# Tuning a minibinder against a Spirosoma DUF4390 protein

Our target was a DUF4390 domain-containing protein from Spirosoma, possibly a single domain of it: MPTFNLQRFFLVQFLILSTIGHVLAQQTPDVRQVRWGFSPKQVKEAESSKLTSKKTEKLVYARVPLINRTVGLEYTFNGDSLLSASYYYYMTAAITQADVMAARTELDSLLQEKYGPGKTAKVGEILNKVWLTPRTQISLSLGNVDRGWSLELVYLCRVYPGQPANAGWKPRKDIPDL

We started from this 66-residue minibinder: DKAERAMLQAAMPHNIGKHIEHNEFNLAEAKEEGSSKELIETIEKRLVKLREYLAEAISIYEEITA

The predicted pose of the binder on its target:
Amino acid sequence: MPTFNLQRFFLVQFLILSTIGHVLAQQTPDVRQVRWGFSPKQVKEAESSKLTSKKTEKLVYARVPLINRTVGLEYTFNGDSLLSASYYYYMTAAITQADVMAARTELDSLLQEKYGPGKTAKVGEILNKVWLTPRTQISLSLGNVDRGWSLELVYLCRVYPGQPANAGWKPRKDIPDL
Amino acid sequence: DKAERAMLQAAMPHNIGKHIEHNEFNLAEAKEEGSSKELIETIEKRLVKLREYLAEAISIYEEITA
């Protein structure tokens, strides 16, 4: 058995730990379990929810758990490259105005914890709150036009597909699926 | 500050676009199911307003980035 002094042992352990950290950083998702630039096949393999509909350049998962609610999820592609992920929550027979407003309040609070204070913008009856990361524009948008209450949470790619994660940036708090 | 304003306003057309898509889907569904004329007209009026807001949002963005 070769003699393994503490210096050699430490160097080998350092190399192993450095390799593990590098691999994990390369796999950091942009949202949920996906990264900008994923193909539709890669998104389908990474997304555990049940695919409901496949449309031109879109994948729709109509029933996804978020904030103890069931919401819709839509991935949008430019060609074969993932560009956007959107959660949606609208009034239906089963989902009231109060439910939509509560969902907005809950998401706003969680996004503020994770990404810090957002910035608001308004055009007519559309109220947006926006957060920016180096890779992603995140917008929480409430529409109340003629009592048509609808809520969108949009993650939009800010980088070229396949661009590596910015070293050193991290959210204030790691909240899953947000 | 100008770059941040442009980014915030770039989000607004995209988000209004999503609200329009939602209401276009609901309109098509209401027509297919034979829903009341009042509901259909309500959704159609909502879409008119949303399209006006989209045009306004685009104009604001173009002004900031000019």

The site was a face of beta strands edged by loops. The binder's first helix lay across the strands, meeting hydrophobic target residues such as V123, I126 and V130 and a polar stretch containing S139, S141 and E152. Its second helix reached the target around E125 and V145.

Every structure and binding verdict here came from computation, with no experiment behind it. In each round, a script made mutations in the reference, meaning the best binder so far.

## The first helix and the strand face

Round 1 tried K18M/E56Y. Binder K18 had formed a salt bridge with target E74 and rested against E152, close to the like charge of target K58. Binder E56 had touched target V123. On this prediction, K18M/E56Y would make binding weaker, so the starting design remained the reference. M18 settled against target S86, Y88 and E152, and Y56 still met V123. Binder N15 and H19 even gained hydrogen bonds to target E152. Methionine may have suited its polar surroundings poorly, but the tyrosine could equally have been responsible.

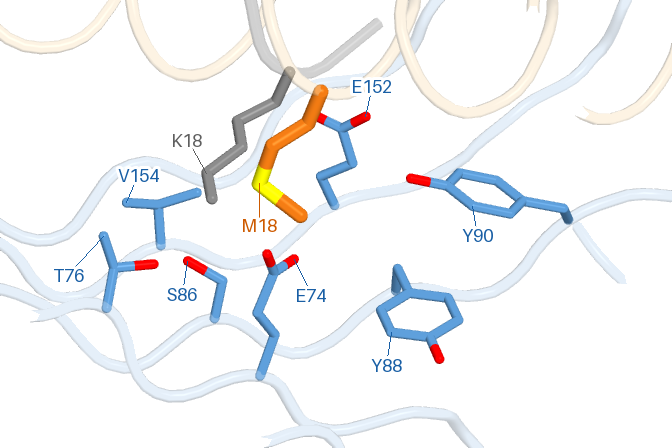
K18M is shown with target E74, S86, Y88 and E152, with the old side chain gray, the new one orange and the target's residues blue. Only one of the repeated predictions is pictured each time, with dashes for its possible hydrogen bonds; the discussion ignores those that don't recur across predictions.

Round 2 brought E4Q/A11N. Binder E4 had made a salt bridge with target K119, while A11 had only grazed target N128, V130, Q137 and S139. The computed call was unchanged binding, and the reference stayed. Q4 lay against K119 without the charge pairing, and N11 reached Q137 and hydrogen-bonded to S139. Either the salt bridge mattered little or the new bonding made up for it.

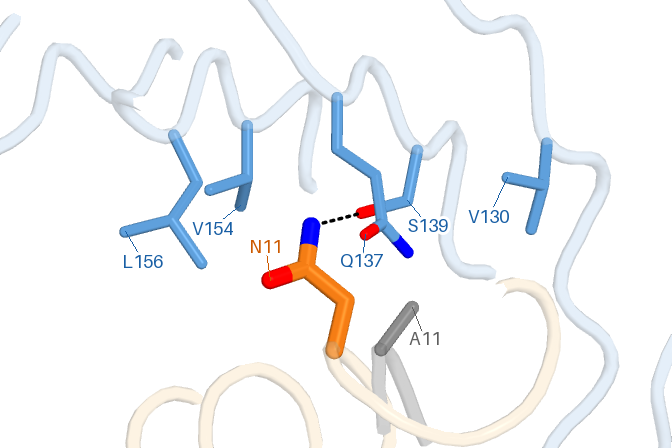
A11N appears beside target V130, Q137 and S139.

In round 3, K18N/A57L replaced the lysine paired with target E74 and a second-helix alanine that sat against target V123. These mutations were expected to lower affinity sharply, and we kept neither. The variant could not be placed reliably on the target, so there were no new contacts to interpret. Leucine might have been too large for the alanine's space, though that was only a guess.

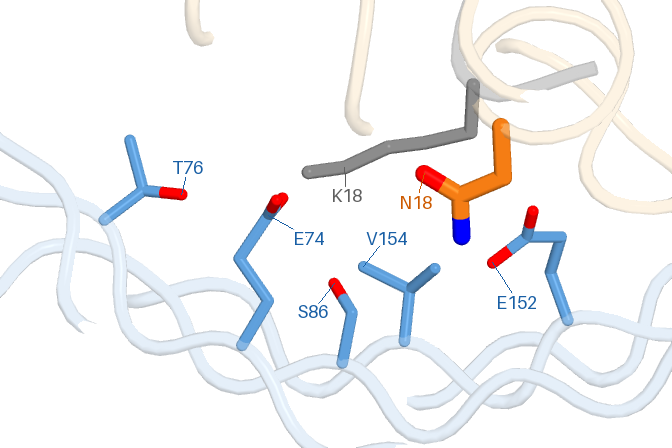
K18N, laid onto the earlier design's pose, is shown near target E74, T76, S86 and E152.

Round 4 was N15F/K49R. Binder N15 had nestled against target N128 and S141 and hydrogen-bonded to S139. Binder K49 had touched target V145 and formed a salt bridge with D146. Relative to the reference, the pair greatly weakened the modelled association and was dropped. F15 contacted target N128, S139 and V154, while R49 kept the D146 bridge and added one to target E125. Since the arginine preserved much of the lysine's role, the likelier cost was a bulky ring, unable to hydrogen-bond, among polar side chains.

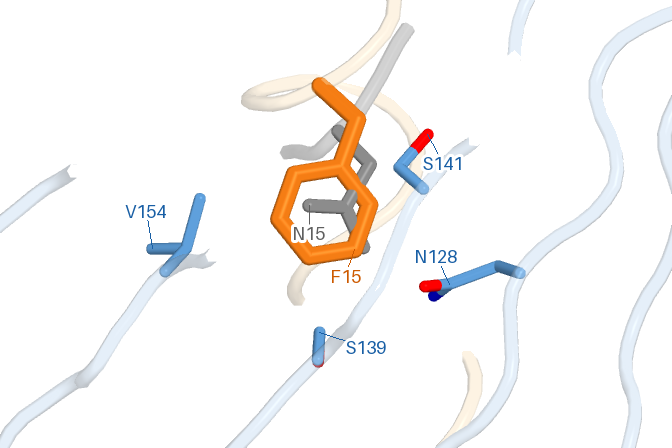
N15F is seen with target N128, S139, S141 and V154.

Round 5 tested M12V/N15H. Binder M12 had spread across target A121, K122, V123, I126 and N128, a helical turn from N15 and its bond to target S139. By the model's reckoning, this variant was a much weaker binder than the reference, which stood. The binder shifted on the target. V12 reached only V123, H15 moved to bond with target S150 and the S141 backbone, and binder H19 lost its bond to S141. The larger residue at position 15 may have displaced the helix, although the two mutations were not separated.

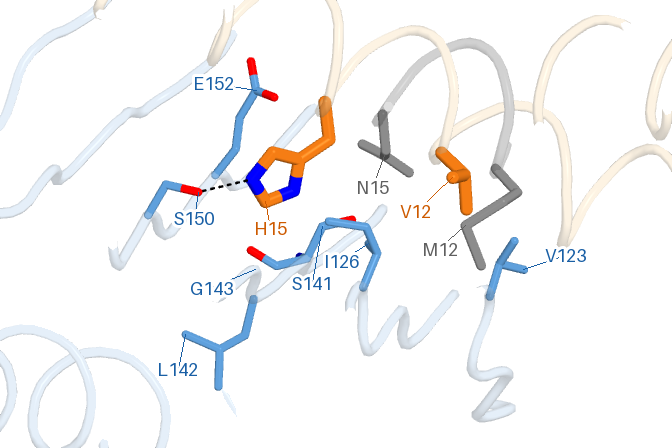
N15H and M12V appear with target V123, I126, S141, S150 and E152.

## The edges of the site and the loops

Round 6, A11L/K45Q, changed two marginal contacts: binder A11 near target Q137 and S139, and binder K45, which just brushed target D146. Following these mutations, predicted binding was unaltered, and they were not adopted. L11 now leaned on target Q137, S139 and L156, while Q45 remained at the fringe of D146. There seemed to be room at position 11, but no evident reward for filling it.

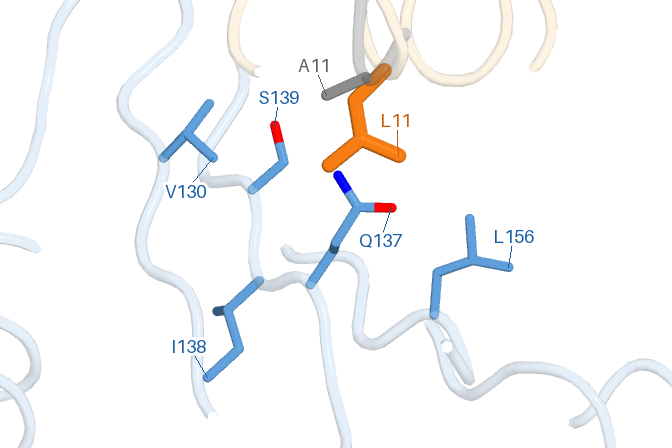
A11L is shown among target V130, Q137, S139 and L156.

Round 7 introduced H22F/L50R. Binder H22 had lain against target Y90, and L50 against target V145. On this prediction, the pair would make binding far weaker, so it was discarded. Both contacts survived, and R50 added hydrogen bonds to target S150 and the backbones of G143 and G148. However, binder R46 lost its bond to the V145 backbone, and binder K49 lost its bridge to target D146. Another positive charge may have disturbed those neighbors, and losing histidine's polar groups could also have hurt.

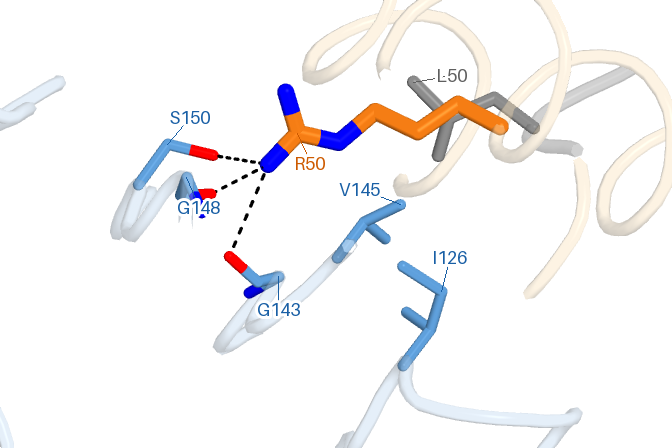
L50R appears with target G143, V145, G148 and S150.

Round 8, A11E/L50M, again changed the alanine skimming target Q137 and the leucine on target V145. The computed verdict was binding on a par with the reference, which we retained. E11 touched target Q137 and L156, and M50 kept the V145 contact. Methionine plausibly did the same hydrophobic job as leucine, while position 11 accommodated even a charge.

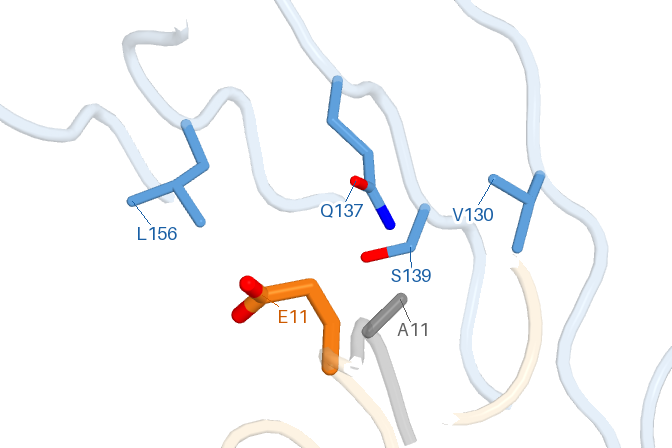
A11E is seen beside target Q137, S139 and L156.

Round 9 exchanged positive residues with K18R/R46K. Binder K18 had paired with target E74. Binder R46 had lain against target V145 and G148, hydrogen-bonding to the backbones of V145 and D146. The exchange was expected to lower affinity and went no further. R18 bridged to both E74 and E152 of the target, still near its K58. K46 lost the D146 backbone bond and the G148 contact, and binder H19 lost its bond to target S150. A looser hold on this loop may have outweighed the added salt bridge.

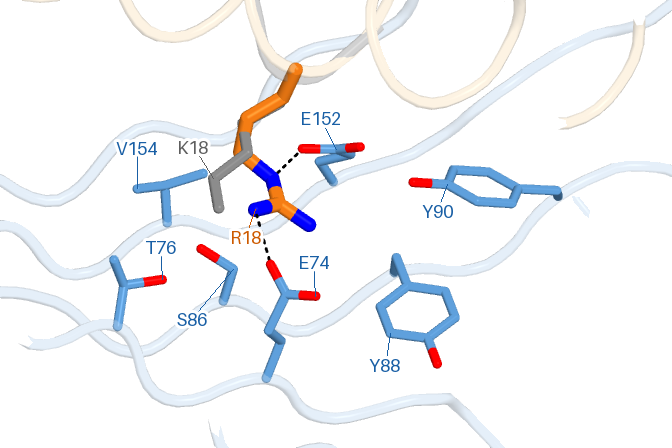
K18R is shown with target E74, S86, Y88 and E152.

## Around target K119 and V123

Round 10 tried E4W/I16R. Binder E4 had been the charge partner of target K119, and I16 had sat against target V123 and I126. Relative to the reference, the mutations severely weakened the predicted association, and both were left behind. No dependable bound arrangement emerged, so contacts could not explain the loss. On chemistry alone, we might suspect the arginine, which put a charge where a hydrophobic patch had been covered.

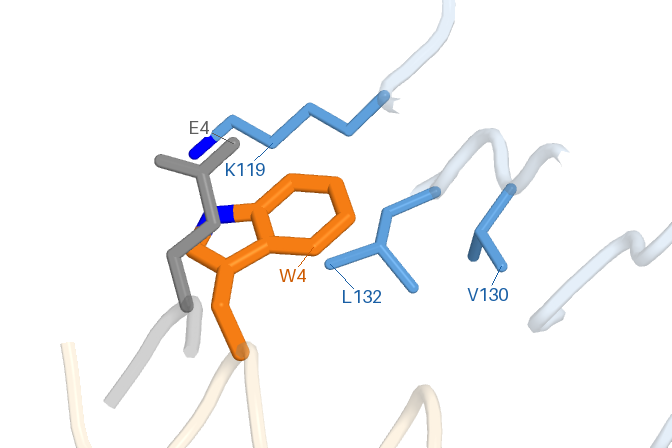
E4W appears near target K119, V130 and L132.

Round 11 was Q9H/A57M. Binder Q9 had scarcely reached target A121, while A57 had rested on target V123. By the model's reckoning, this variant bound far more weakly, and the reference held. H9 found no lasting partner. M57 still touched V123, but binder M12 lost target I126, and binder Y53 lost both its packing and its hydrogen bond with target E125. As with the earlier leucine, a larger residue at position 57 may have wedged the surfaces apart, though neither was tested alone.

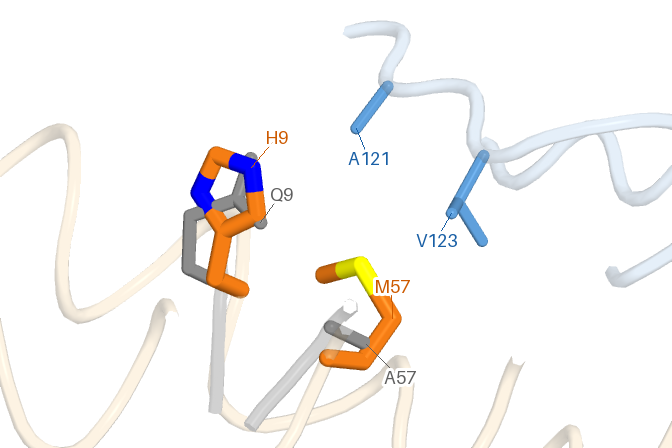
A57M and Q9H are shown with target A121 and V123.

In round 12, E4R/E56G replaced two binder glutamates, the first paired with target K119 and the second touching target V123. Following these mutations, computed binding was reduced, so we set them aside. R4 hardly met K119, and G56 made no consistent contact. Arginine may have been repelled by the lysine, while glycine removed a side chain and tends to destabilize helices. Either could have accounted for the decline.

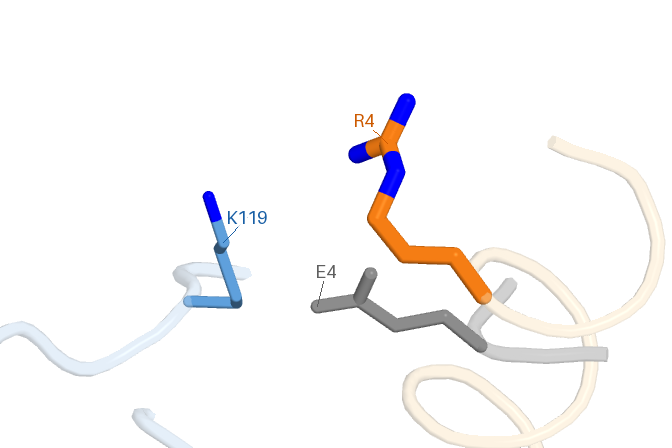
E4R is seen next to target K119.

## The polar center and its flanks

Round 13 tested L8E/K18Q. Binder L8 had rested against target K119 and V130, and K18 had bridged to target E74. On this prediction, L8E/K18Q would make binding no different, and the starting design was still our reference. E8 kept both of leucine's neighbors, and Q18 hydrogen-bonded to target S86 and E152. The E74 salt bridge therefore looked replaceable, at least in this pairing, perhaps because glutamine had the reach to find other polar partners.

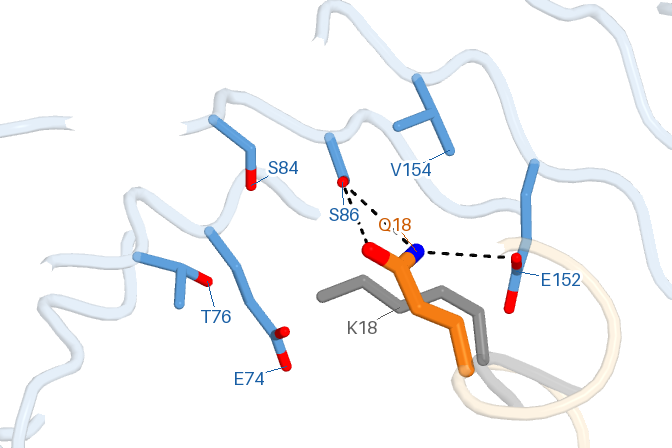
K18Q appears with target E74, T76, S86 and E152.

Round 14 brought N15D/R46F. Binder N15 had hydrogen-bonded to target S139, and R46 to the backbones of target V145 and D146. The computed call was improved binding, and this variant became the reference. D15 bonded to both N128 and S139 of the target, while F46 lay across target G143, V145, G148, W149 and S150. Binder K18 gained a bond to target T76, and H19 one to the target's S141 backbone, although binder K49 lost its D146 bridge.

Aspartate is about the size of asparagine, so it probably added bonding without crowding. The target's glycines, meanwhile, may have left an open surface suited to a flat ring. Because the mutations arrived together, neither could claim the gain alone.

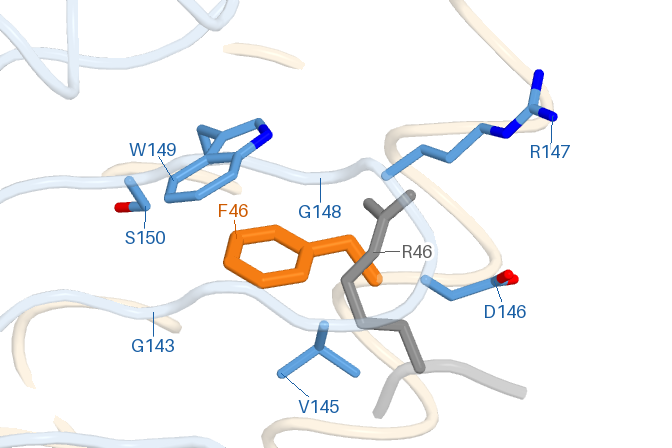
R46F is shown with target G143, V145, G148, W149 and S150.

Round 15 added Q9M/F25D to that reference. Binder Q9 had lightly brushed target A121, K122 and V123, and F25 had leaned on target K55. The pair was expected to leave affinity intact and was not carried forward. M9 made contact with V123, and D25 formed a salt bridge with K55. Both looked chemically sensible, but a salt bridge must repay the cost of shedding water, and this one may simply have matched the packing it replaced.

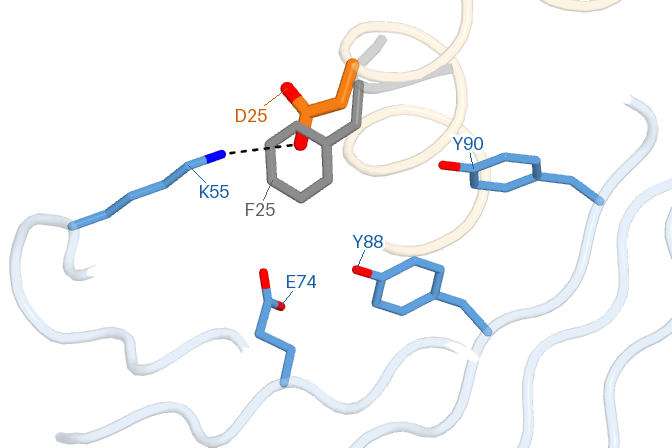
F25D is seen with target K55, E74, Y88 and Y90.

Round 16 was P13I/L39F. Binder P13, in the first helix, had no stable contact with the target. Binder L39, in the second, had touched target loop residues T92 and A93. Relative to the reference, P13I/L39F strengthened the modelled association, making this variant the new reference. F39 lay against target M91 and T92, while I13 still had no steady partner. Binder E21 lost its packing with target K58, as did binder Y53 with target V145. The ring may have fitted the loop better, or removing a proline may have steadied the helix. The contacts could not distinguish those explanations.

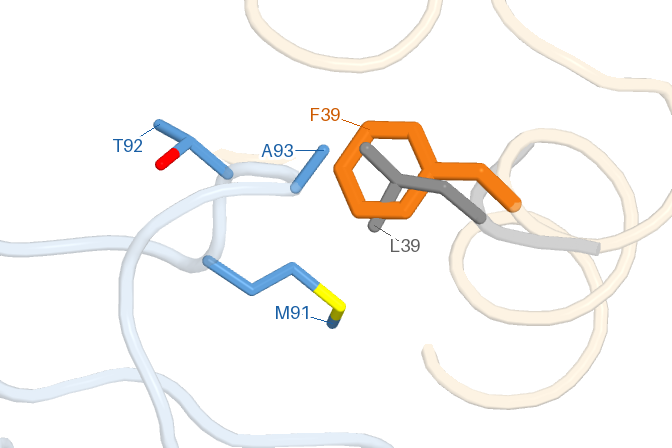
L39F appears beside target M91, T92 and A93.

Round 17 tried Q9M/M12A. Binder Q9 had only skimmed target V123, whereas M12 had covered target A121, K122, V123, I126 and N128. By the model's reckoning, the variant was about as good a binder as the reference, which stayed in place. A12 was left with faint contacts to V123 and N128, and M9 settled against V123. The new methionine may have compensated for the old one, or M12 may have mattered less than its broad footprint suggested. That also cast more suspicion on N15H in round 5.

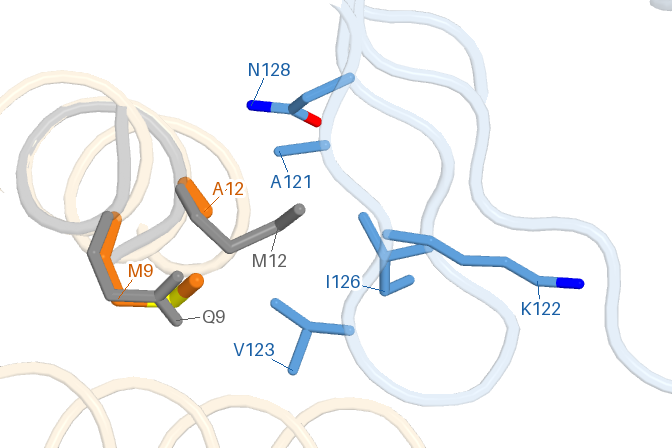
M12A and Q9M are shown with target A121, K122, V123, I126 and N128.

## The whole interface

The best design came from round 16 and carried P13I/N15D/L39F/R46F: DKAERAMLQAAMIHDIGKHIEHNEFNLAEAKEEGSSKEFIETIEKFLVKLREYLAEAISIYEEITA

It was predicted to bind far better than the starting design, and its interface was modelled with confidence.

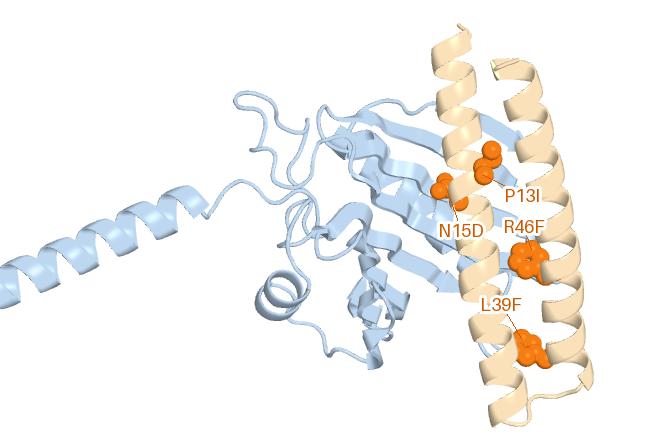
The final complex is shown with the target pale blue, the binder pale orange and the side chains that differ from the start as orange spheres.

So what did this target want? At the center, the predictions favored a compact polar residue at binder position 15, with aspartate bonding to target N128 and S139. In the final model, binder H19 bonded to target S141 and S150, and H22 to target E74 and E152, though H19 was never mutated. Binder position 18 accepted lysine or glutamine.

Toward the loops, the predictions favored aromatic rings: binder F46 over the target's G143 to S150 segment, and F39 against target M91 and T92. Each shared its credit with another mutation, F46 with D15 and F39 with the removal of the first helix's proline. The better-ranked designs also kept hydrophobic binder I16 by target I126, leucine or methionine at binder position 50, and a small A57 against target V123. Binder position 11 tolerated varied chemistry without apparent benefit.

With the caution that every mutation had a partner, the predictions argued against rings at binder position 15, bulk at 57, arginine at 4, 16 or 50, and tyrosine or glycine in place of E56. Extra salt bridges were no guarantee of progress. What they favored was a closely fitted polar center, flanked by hydrophobic side chains sized to the space the target offered.